Interviewer: A tryptophan stands out at this site, offering a broad ring and a hydrogen-bond donor from one of the target's helices. The target is a bacterial DUF4304 domain-containing protein, and the design is a 68-residue minibinder.

Target sequence: MSATRVVLKDLDELLLPLGFRRQKETWNRQAGSLVDVIDVQVSKAGDTTTVNVGVLDPEIHSQCWGEDPPIFVQEPQCTVRSRLGQLIHGRDVWWPVSSPEIGGAVATGAVPFLERMHAPGGMEEFLISSTPIKARHPHPPPVIHLALLMNKRGDRLGACTLLGELQERVLGAWRTRVREVASRLGCS

Starting binder: RRRRRYRVYIVKSAFEFVMRTFFPDRFERGKDFEKEGNFVRVIMNDEELELLRSFFGDPDKYEVEEEE

In silico complex, binder last:
């Protein structure tokens, strides 16, 4: 039994008219060449929930991971990713699973975020502001995505520099991944 | 030396994407992981857990318990 049935119903009423289609706890919407993704995540205890929001650029996904995205996209696969609490309060916030507030929060926080990501440079600007690019223990996916977006707009030198710097700070499977991405871009 | 093991409860979609990407043949359902509602319960070693942690920053899609 899903404890989130009320939230899923409220989000269907909001999102389906906006062009989303749902599978289980996830909604996808095609937006030009991009895919908008919203999902509901429940805590392990089952009593609280949050909403994850993302946009997938299929070209960036393929360049980063070496394969095409699936027909129905899951939020972890997205090029840019955020959470509803971060978008409206600046911190990770979870609601009771039956909260009547979630629909309104998605409408005022998540949907406008998706629209900002559709604008030229929007995803790049978000990753720059939200990613600790120079962190000693990096979180590689957003840095790789940022480099690929820079390359997509024509800044290949900037992209290669960013990937080279990241490669020096990662080990193992991530170093191999970064090297593969850099090779695809023709970095020296 | 004895390798540490971790019981990880991870959102299904996150497990499927990360594991398919980095460990395509490592985990067999019924042997290496079990579904528990919206989560997958899986036992990971240090290297697998570190890769998972580096994939996801804030917010986390998983909870971890170290096995003794």
């Amino acid at each position: 039994m899903s404890a989130t049935r009320v939230v899923l119903k409220d989000l269907d009423e909001l999102l389906l008219p906006l062009g989303f289609r749902r599978q289980k706890e996830t909604w996808n919407r095609q937006a030009g060449s991009l895919v908008d993704v919203i999902d509901v995540q429940v805590s392990k205890a089952g009593d609280t929930t949050t909403v994850n929001v993302g946009v997938l650029d299929p070209e960036i996904h393929s360049q980063c991971w070496g394969e095409d995205p699936p027909i129905f996209v899951q939020e972890p696969q997205c090029t840019v990713r955020s959470r509803l609490g971060q978008l409206i309060h600046g911190r990770d916030v979870w609601w009771p699973v039956s909260s009547p507030e979630i629909g309104g929060a998605v409408a005022t926080g998540a949907v406008p975020f998706l629209e900002r990501m559709h604008a030229p440079g929007g995803m790049e600007e978000f990753l720059i502001s939200s990613t600790p690019i120079k962190a000693r223990h990096p979180h590689p996916p957003p840095v790789i995505h940022l480099a690929l977006l820079m390359n997509k707009r024509g800044d290949r030198l900037g992209a290669c520099t960013l990937l080279g710097e990241l490669q020096e700070r990662v080990l193992g499977a991530w170093r191999t991944r970064v090297r593969e991405v850099a090779s695809r871009l023709g970095c020296s | 030396r004895r390798r540490r093991r971790y019981r990880v409860y991870i959102v299904k979609s996150a497990f499927e994407f990360v594991m398919r990407t980095f460990f395509p043949d490592r985990f067999e359902r019924g042997k290496d992981f079990e579904k528990e509602g919206n989560f997958v319960r899986v036992i990971m070693n240090d290297e697998e857990l570190e890769l998972l942690r580096s994939f996801f920053g804030d917010p986390d899609k998983y909870e971890v318990e170290e096995e003794e």

How do they meet?

Designer: That tryptophan, W174, lies with the target's W65 and P76 against the binder's helices, while the binder's strands reach the target's Q41 and K44. All structures and binding effects here are inferred by computation, not observed. Each round is compared with the reference, the best design so far.

Interviewer: The first mutation is F to Y at position 39, a strand residue resting against the target's S43 and K44. What happens?

Designer: Predicted binding is unchanged, so F39 stays. Tyrosine keeps those contacts and hydrogen-bonds to the target's V42 backbone, but the binder's K61 loses its bond to the target's Q41, perhaps cancelling the gain.

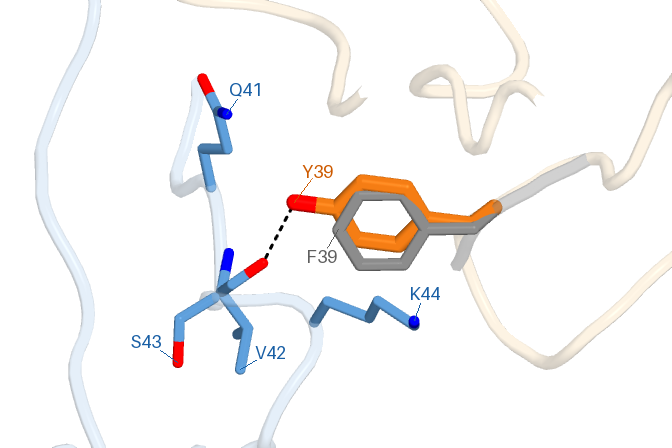
F to Y at position 39 near target Q41, V42, S43 and K44, with the old side chain gray, the new one orange and target residues blue. The close-ups each come from a single predicted structure, whose polar contacts are dashed; the text counts only contacts that most of the models share.

Interviewer: What about A to F at position 14, where the first helix touches the target's P76?

Designer: That is predicted to impair binding severely and is dropped. The ring reaches the target's Q74, P76 and Q77, but the binder's Y9, V11 and S13 lose contacts. Despite gains elsewhere, the bulk probably pushes the binder out of its fit.

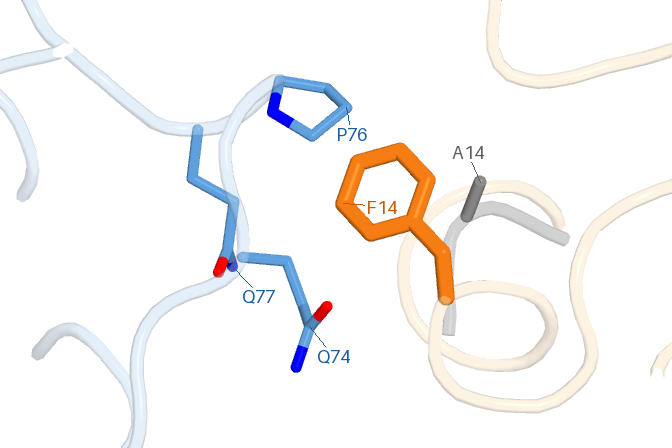
A to F at position 14 near target Q74, P76 and Q77, with the old binder overlaid on the new pose.

Interviewer: And G to H at position 57, a loop residue grazing the target's H139?

Designer: The prediction hardly moves, and glycine stays. Histidine leans on H139 and hydrogen-bonds to it, while the binder's E65 loses its salt bridge to the target's K44.

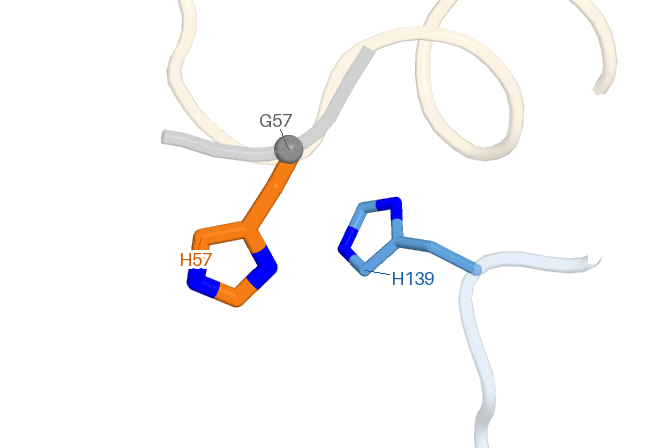
G to H at position 57 beside target H139.

Interviewer: Next is F to L at position 22, in the first helix, against the target's W65, A173 and W174.

Designer: This is predicted to improve binding and becomes the reference. Leucine touches only W174. The binder's L51 now reaches that tryptophan too, and its R20 forms a salt bridge with the target's E67, although its S13 loses contact. The smaller side chain may let the helices settle better around W174.

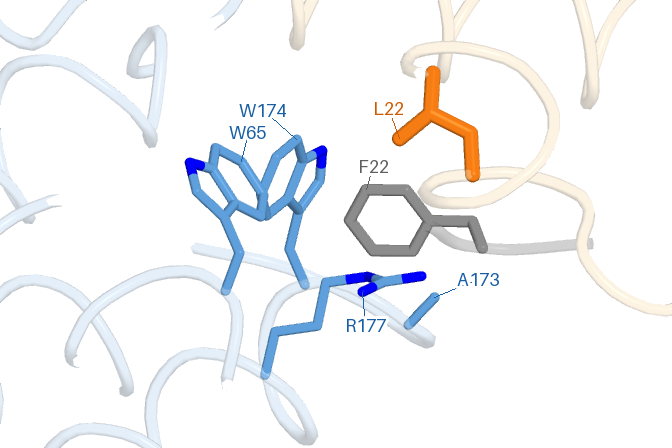
F to L at position 22 near target W65, A173, W174 and R177.

Interviewer: With L22 in place, how does F to Y at position 39 fare? The phenylalanine still meets the target's S43 and K44.

Designer: Again, predicted binding holds level, and F39 remains. Tyrosine hydrogen-bonds to the backbone of the target's V42 and K44, but such bonds may only repay the cost of displacing water.

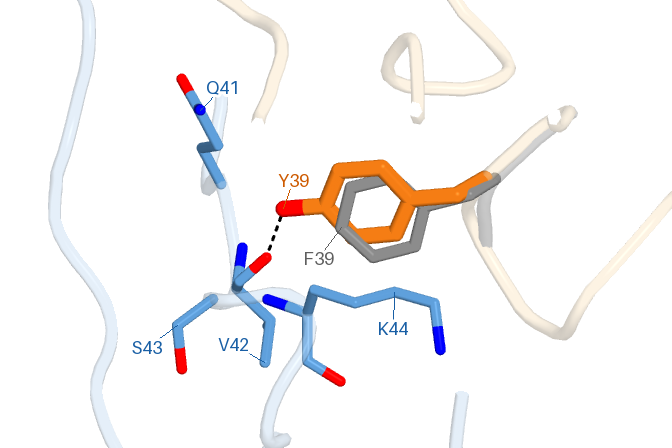
F to Y at position 39 near target Q41, V42, S43 and K44.

Interviewer: Then P to I at position 59? This loop proline touches the target's N52, R81, S82 and R83, with a backbone hydrogen bond to R81.

Designer: Isoleucine is predicted to improve binding, so it joins L22 in the reference. It lets go of N52 and keeps the rest, while the binder's L51 gains the target's A173 and its D60 nears the like-charged target D92. Removing proline's constraint may help the loop lie along the target's strand.

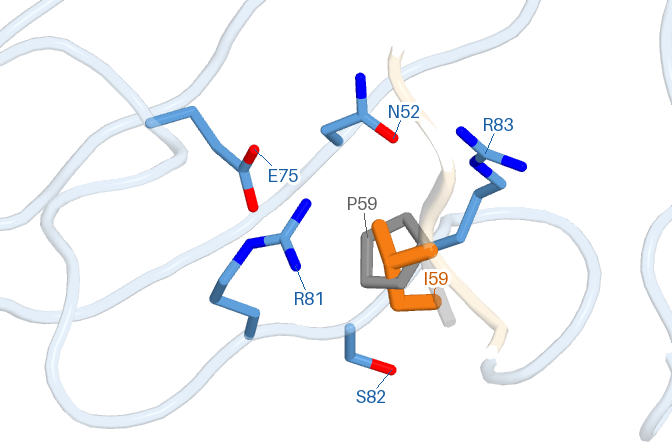
P to I at position 59 near target N52, E75, R81, S82 and R83.

Interviewer: What of E to Q at position 63? In the last strand, it touches the target's S43 and K44 and hydrogen-bonds to the K44 backbone.

Designer: No real change is predicted, and E63 stays. Glutamine loses S43 but keeps the K44 contact and bond, suggesting that the charge is dispensable.

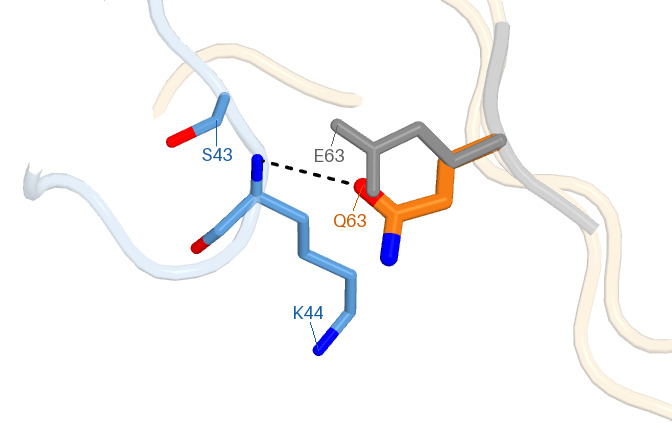
E to Q at position 63 beside target S43 and K44.

Interviewer: How about F to L at position 56, where the third helix meets the target's P76?

Designer: It is computed to be neutral and is not kept. Leucine gives up P76 and makes a backbone hydrogen bond to the target's R81, while the binder's L22 slips off the target's W174. The gains and losses may balance.

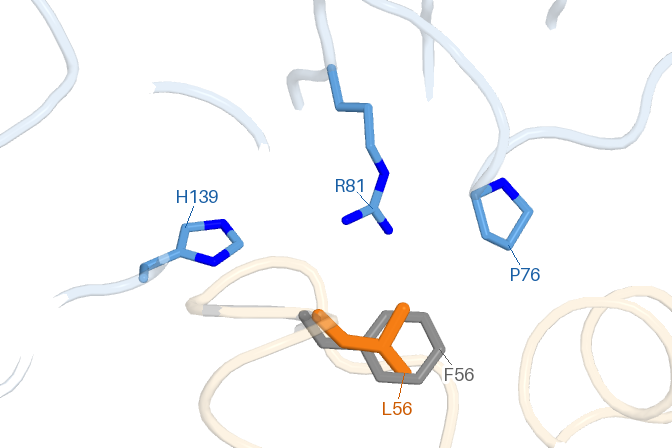
F to L at position 56 near target P76, R81 and H139.

Interviewer: And N to H at position 38, in a loop that just brushes the target's E25?

Designer: Expected binding stays put, as does the reference. Histidine only skims the target's E25 and V42, probably too lightly to matter.

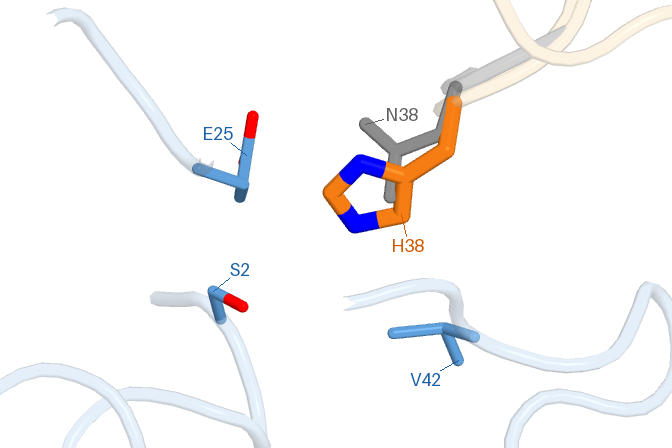
N to H at position 38 near target S2, E25 and V42.

Interviewer: Now E to D at position 63, shortening the side chain that meets the target's S43 and K44.

Designer: The predictions rate the two alike, so glutamate remains. Like glutamine, aspartate loses S43 but retains K44 and the bond to its backbone. That shared bond may matter more than length.

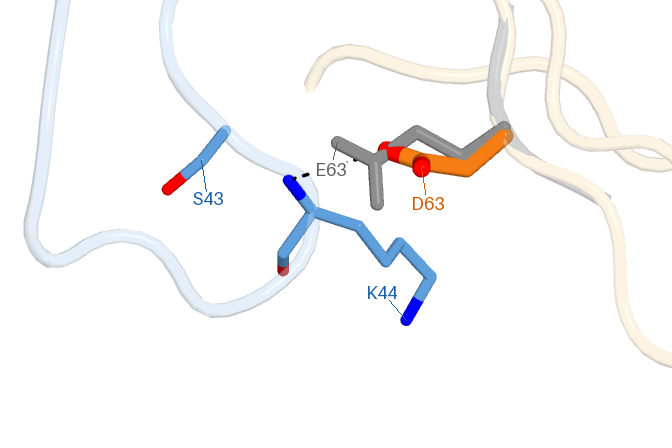
E to D at position 63 beside target S43 and K44.

Interviewer: What about F to S at position 55? This third-helix residue lies against the target's W65, P141 and W174, and its backbone bonds to the target's H139.

Designer: Predicted binding is about the same, and F55 is retained. Serine keeps only W174, now with a hydrogen bond. The binder's R53 bonds through the backbone to H139, and its D58 forms a salt bridge with the target's R81, which may make up for the missing ring.

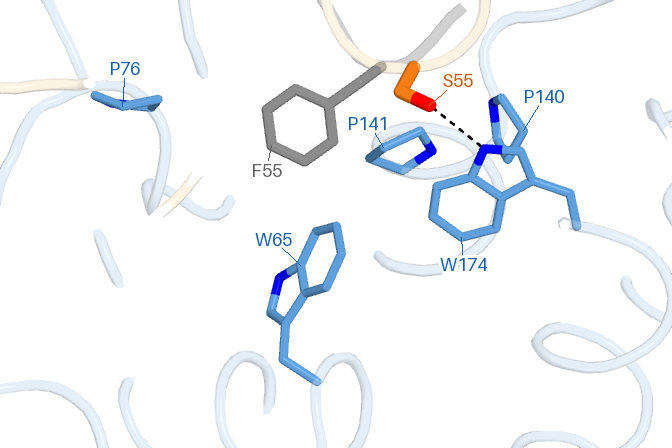
F to S at position 55 near target W65, P76, P140, P141 and W174.

Interviewer: Next comes I to F at position 59, which runs along the target's R81, S82 and R83 with a backbone bond to R81.

Designer: The model sees little difference, so I59 stays. Phenylalanine keeps all that and reaches the target's Q86 and D92, but the binder's D60 loses its salt bridge to R83. Either hydrophobic residue seems to suit this loop better than proline.

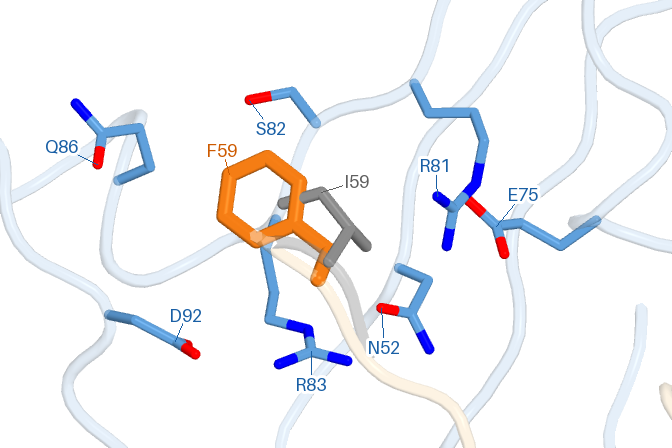
I to F at position 59 near target N52, E75, R81, S82, R83, Q86 and D92.

Interviewer: And Y to H at position 62, a strand residue in faint contact with the target's Q41?

Designer: Binding is predicted to be unaffected, and tyrosine stays. Histidine makes no lasting contact with the target, but there was probably little to lose.

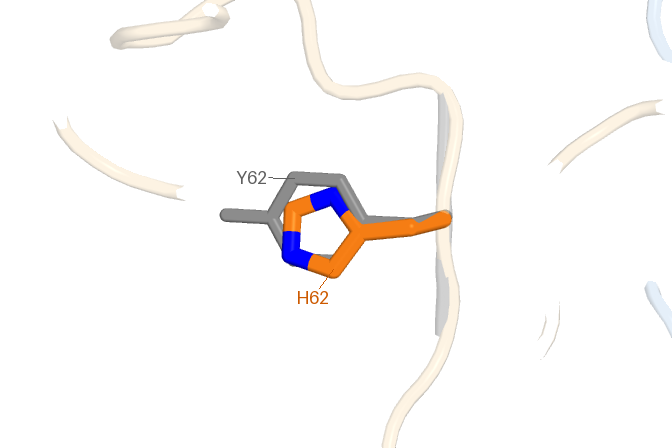
Y to H at position 62, with no target residue near enough to draw.

Interviewer: What does G to P at position 57 do? The glycine still grazes the target's H139.

Designer: It is predicted to impair binding sharply and is discarded. Proline presses against H139, but the binder's S54 loses its backbone bond to that residue, and its D60 loses the salt bridge to the target's R83. Since histidine is tolerated here, proline's rigid backbone is a likelier cause than size.

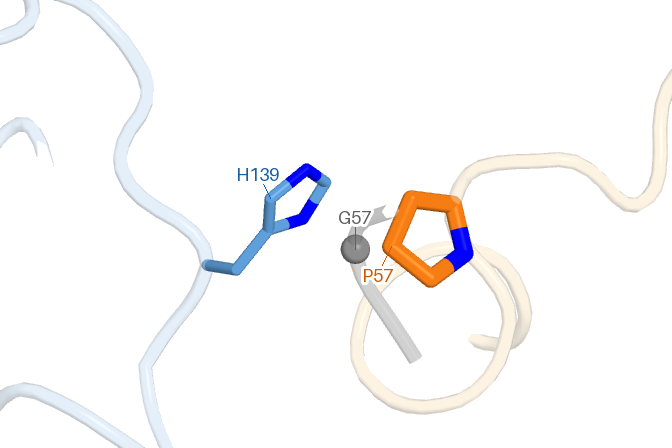
G to P at position 57 beside target H139.

Interviewer: Then S to A at position 54? This third-helix serine hydrogen-bonds to the target's W174 and, through the backbone, to its H139.

Designer: The computed effect is negligible, so serine stays. Alanine keeps the H139 bond and rests against W174, which gains a bond to the binder's L51 backbone. That may replace the hydroxyl's contribution.

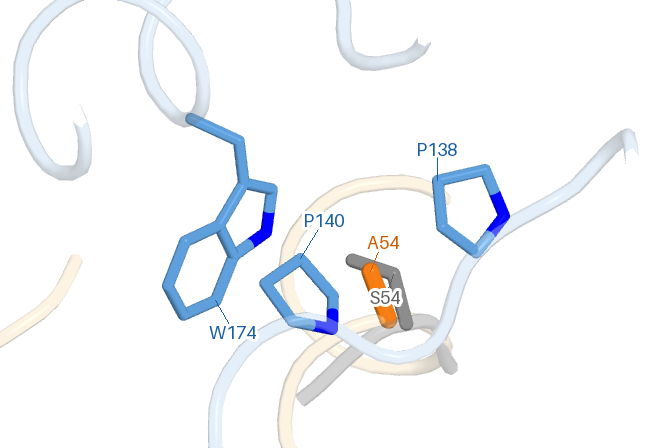
S to A at position 54 near target P138, P140 and W174.

Interviewer: How about F to L at position 39, replacing the ring against the target's S43 and K44?

Designer: Predicted binding is level, and F39 stays. Leucine touches only K44, which regains its salt bridge with the binder's E65. With tyrosine also neutral, covering the lysine's hydrocarbon stem may be enough.

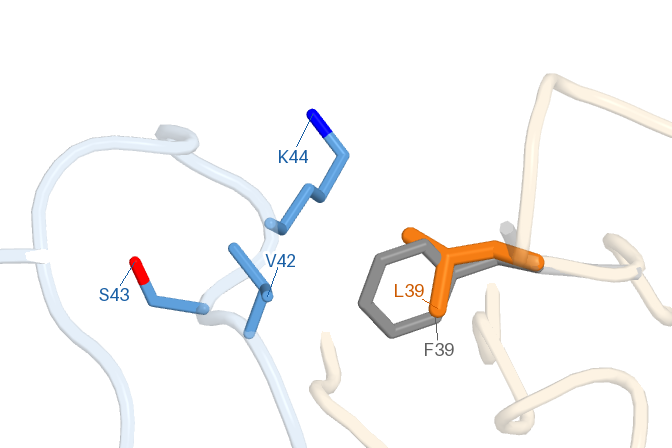
F to L at position 39 near target V42, S43 and K44.

Interviewer: And E to L at position 36, a strand residue at the fringe of the target's K44?

Designer: It leaves predicted binding where it was and is not adopted. Leucine has no consistent target contact, and the binder's E65 pairs with K44 again. The position appears peripheral.

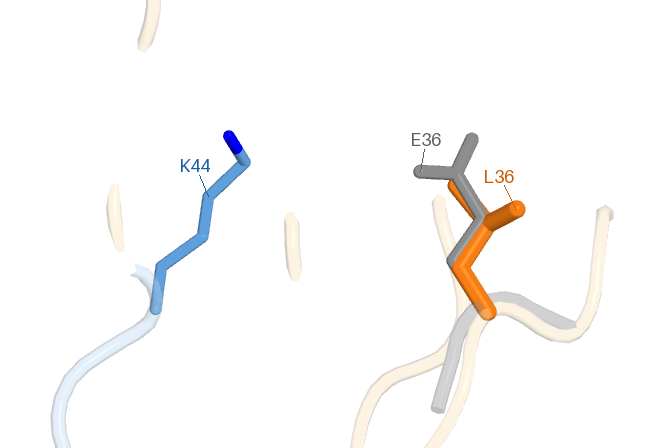
E to L at position 36 near target K44.

Interviewer: Which design comes out best overall?

Designer: The one carrying F to L at position 22 and P to I at position 59. Together they are predicted to improve binding greatly over the start, with a confidently modelled interface.

Final binder: RRRRRYRVYIVKSAFEFVMRTLFPDRFERGKDFEKEGNFVRVIMNDEELELLRSFFGDIDKYEVEEEE

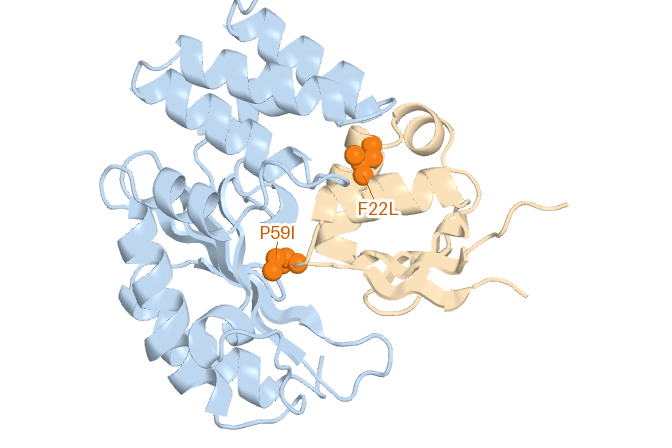
The final complex, with the target pale blue, the binder pale orange and side chains that differ from the start as orange spheres.

Interviewer: So what does this target want from a binder?

Designer: The predictions favor hydrophobic cover for the target's W65, P76 and W174, supplied by the binder's F17, L22, L51, F55 and F56. Leucine is preferred to phenylalanine at position 22, while position 55 tolerates serine and position 56 leucine. At position 59, they favor isoleucine or phenylalanine, with the loop's backbone bonded to the target's R81 and R83.

Around that core, the binder's R20 pairs with the target's E67, its D60 with R83, and its K61 with D39 and E75, though no mutation tests those side chains directly. Beside the target's K44, a sizeable hydrophobic or aromatic residue suits binder position 39, and a hydrogen-bonding one suits position 63.

The predictions favor keeping binder position 14 small and avoiding proline at positions 57 and 59. Extra contacts at the rim bring no predicted gain by themselves.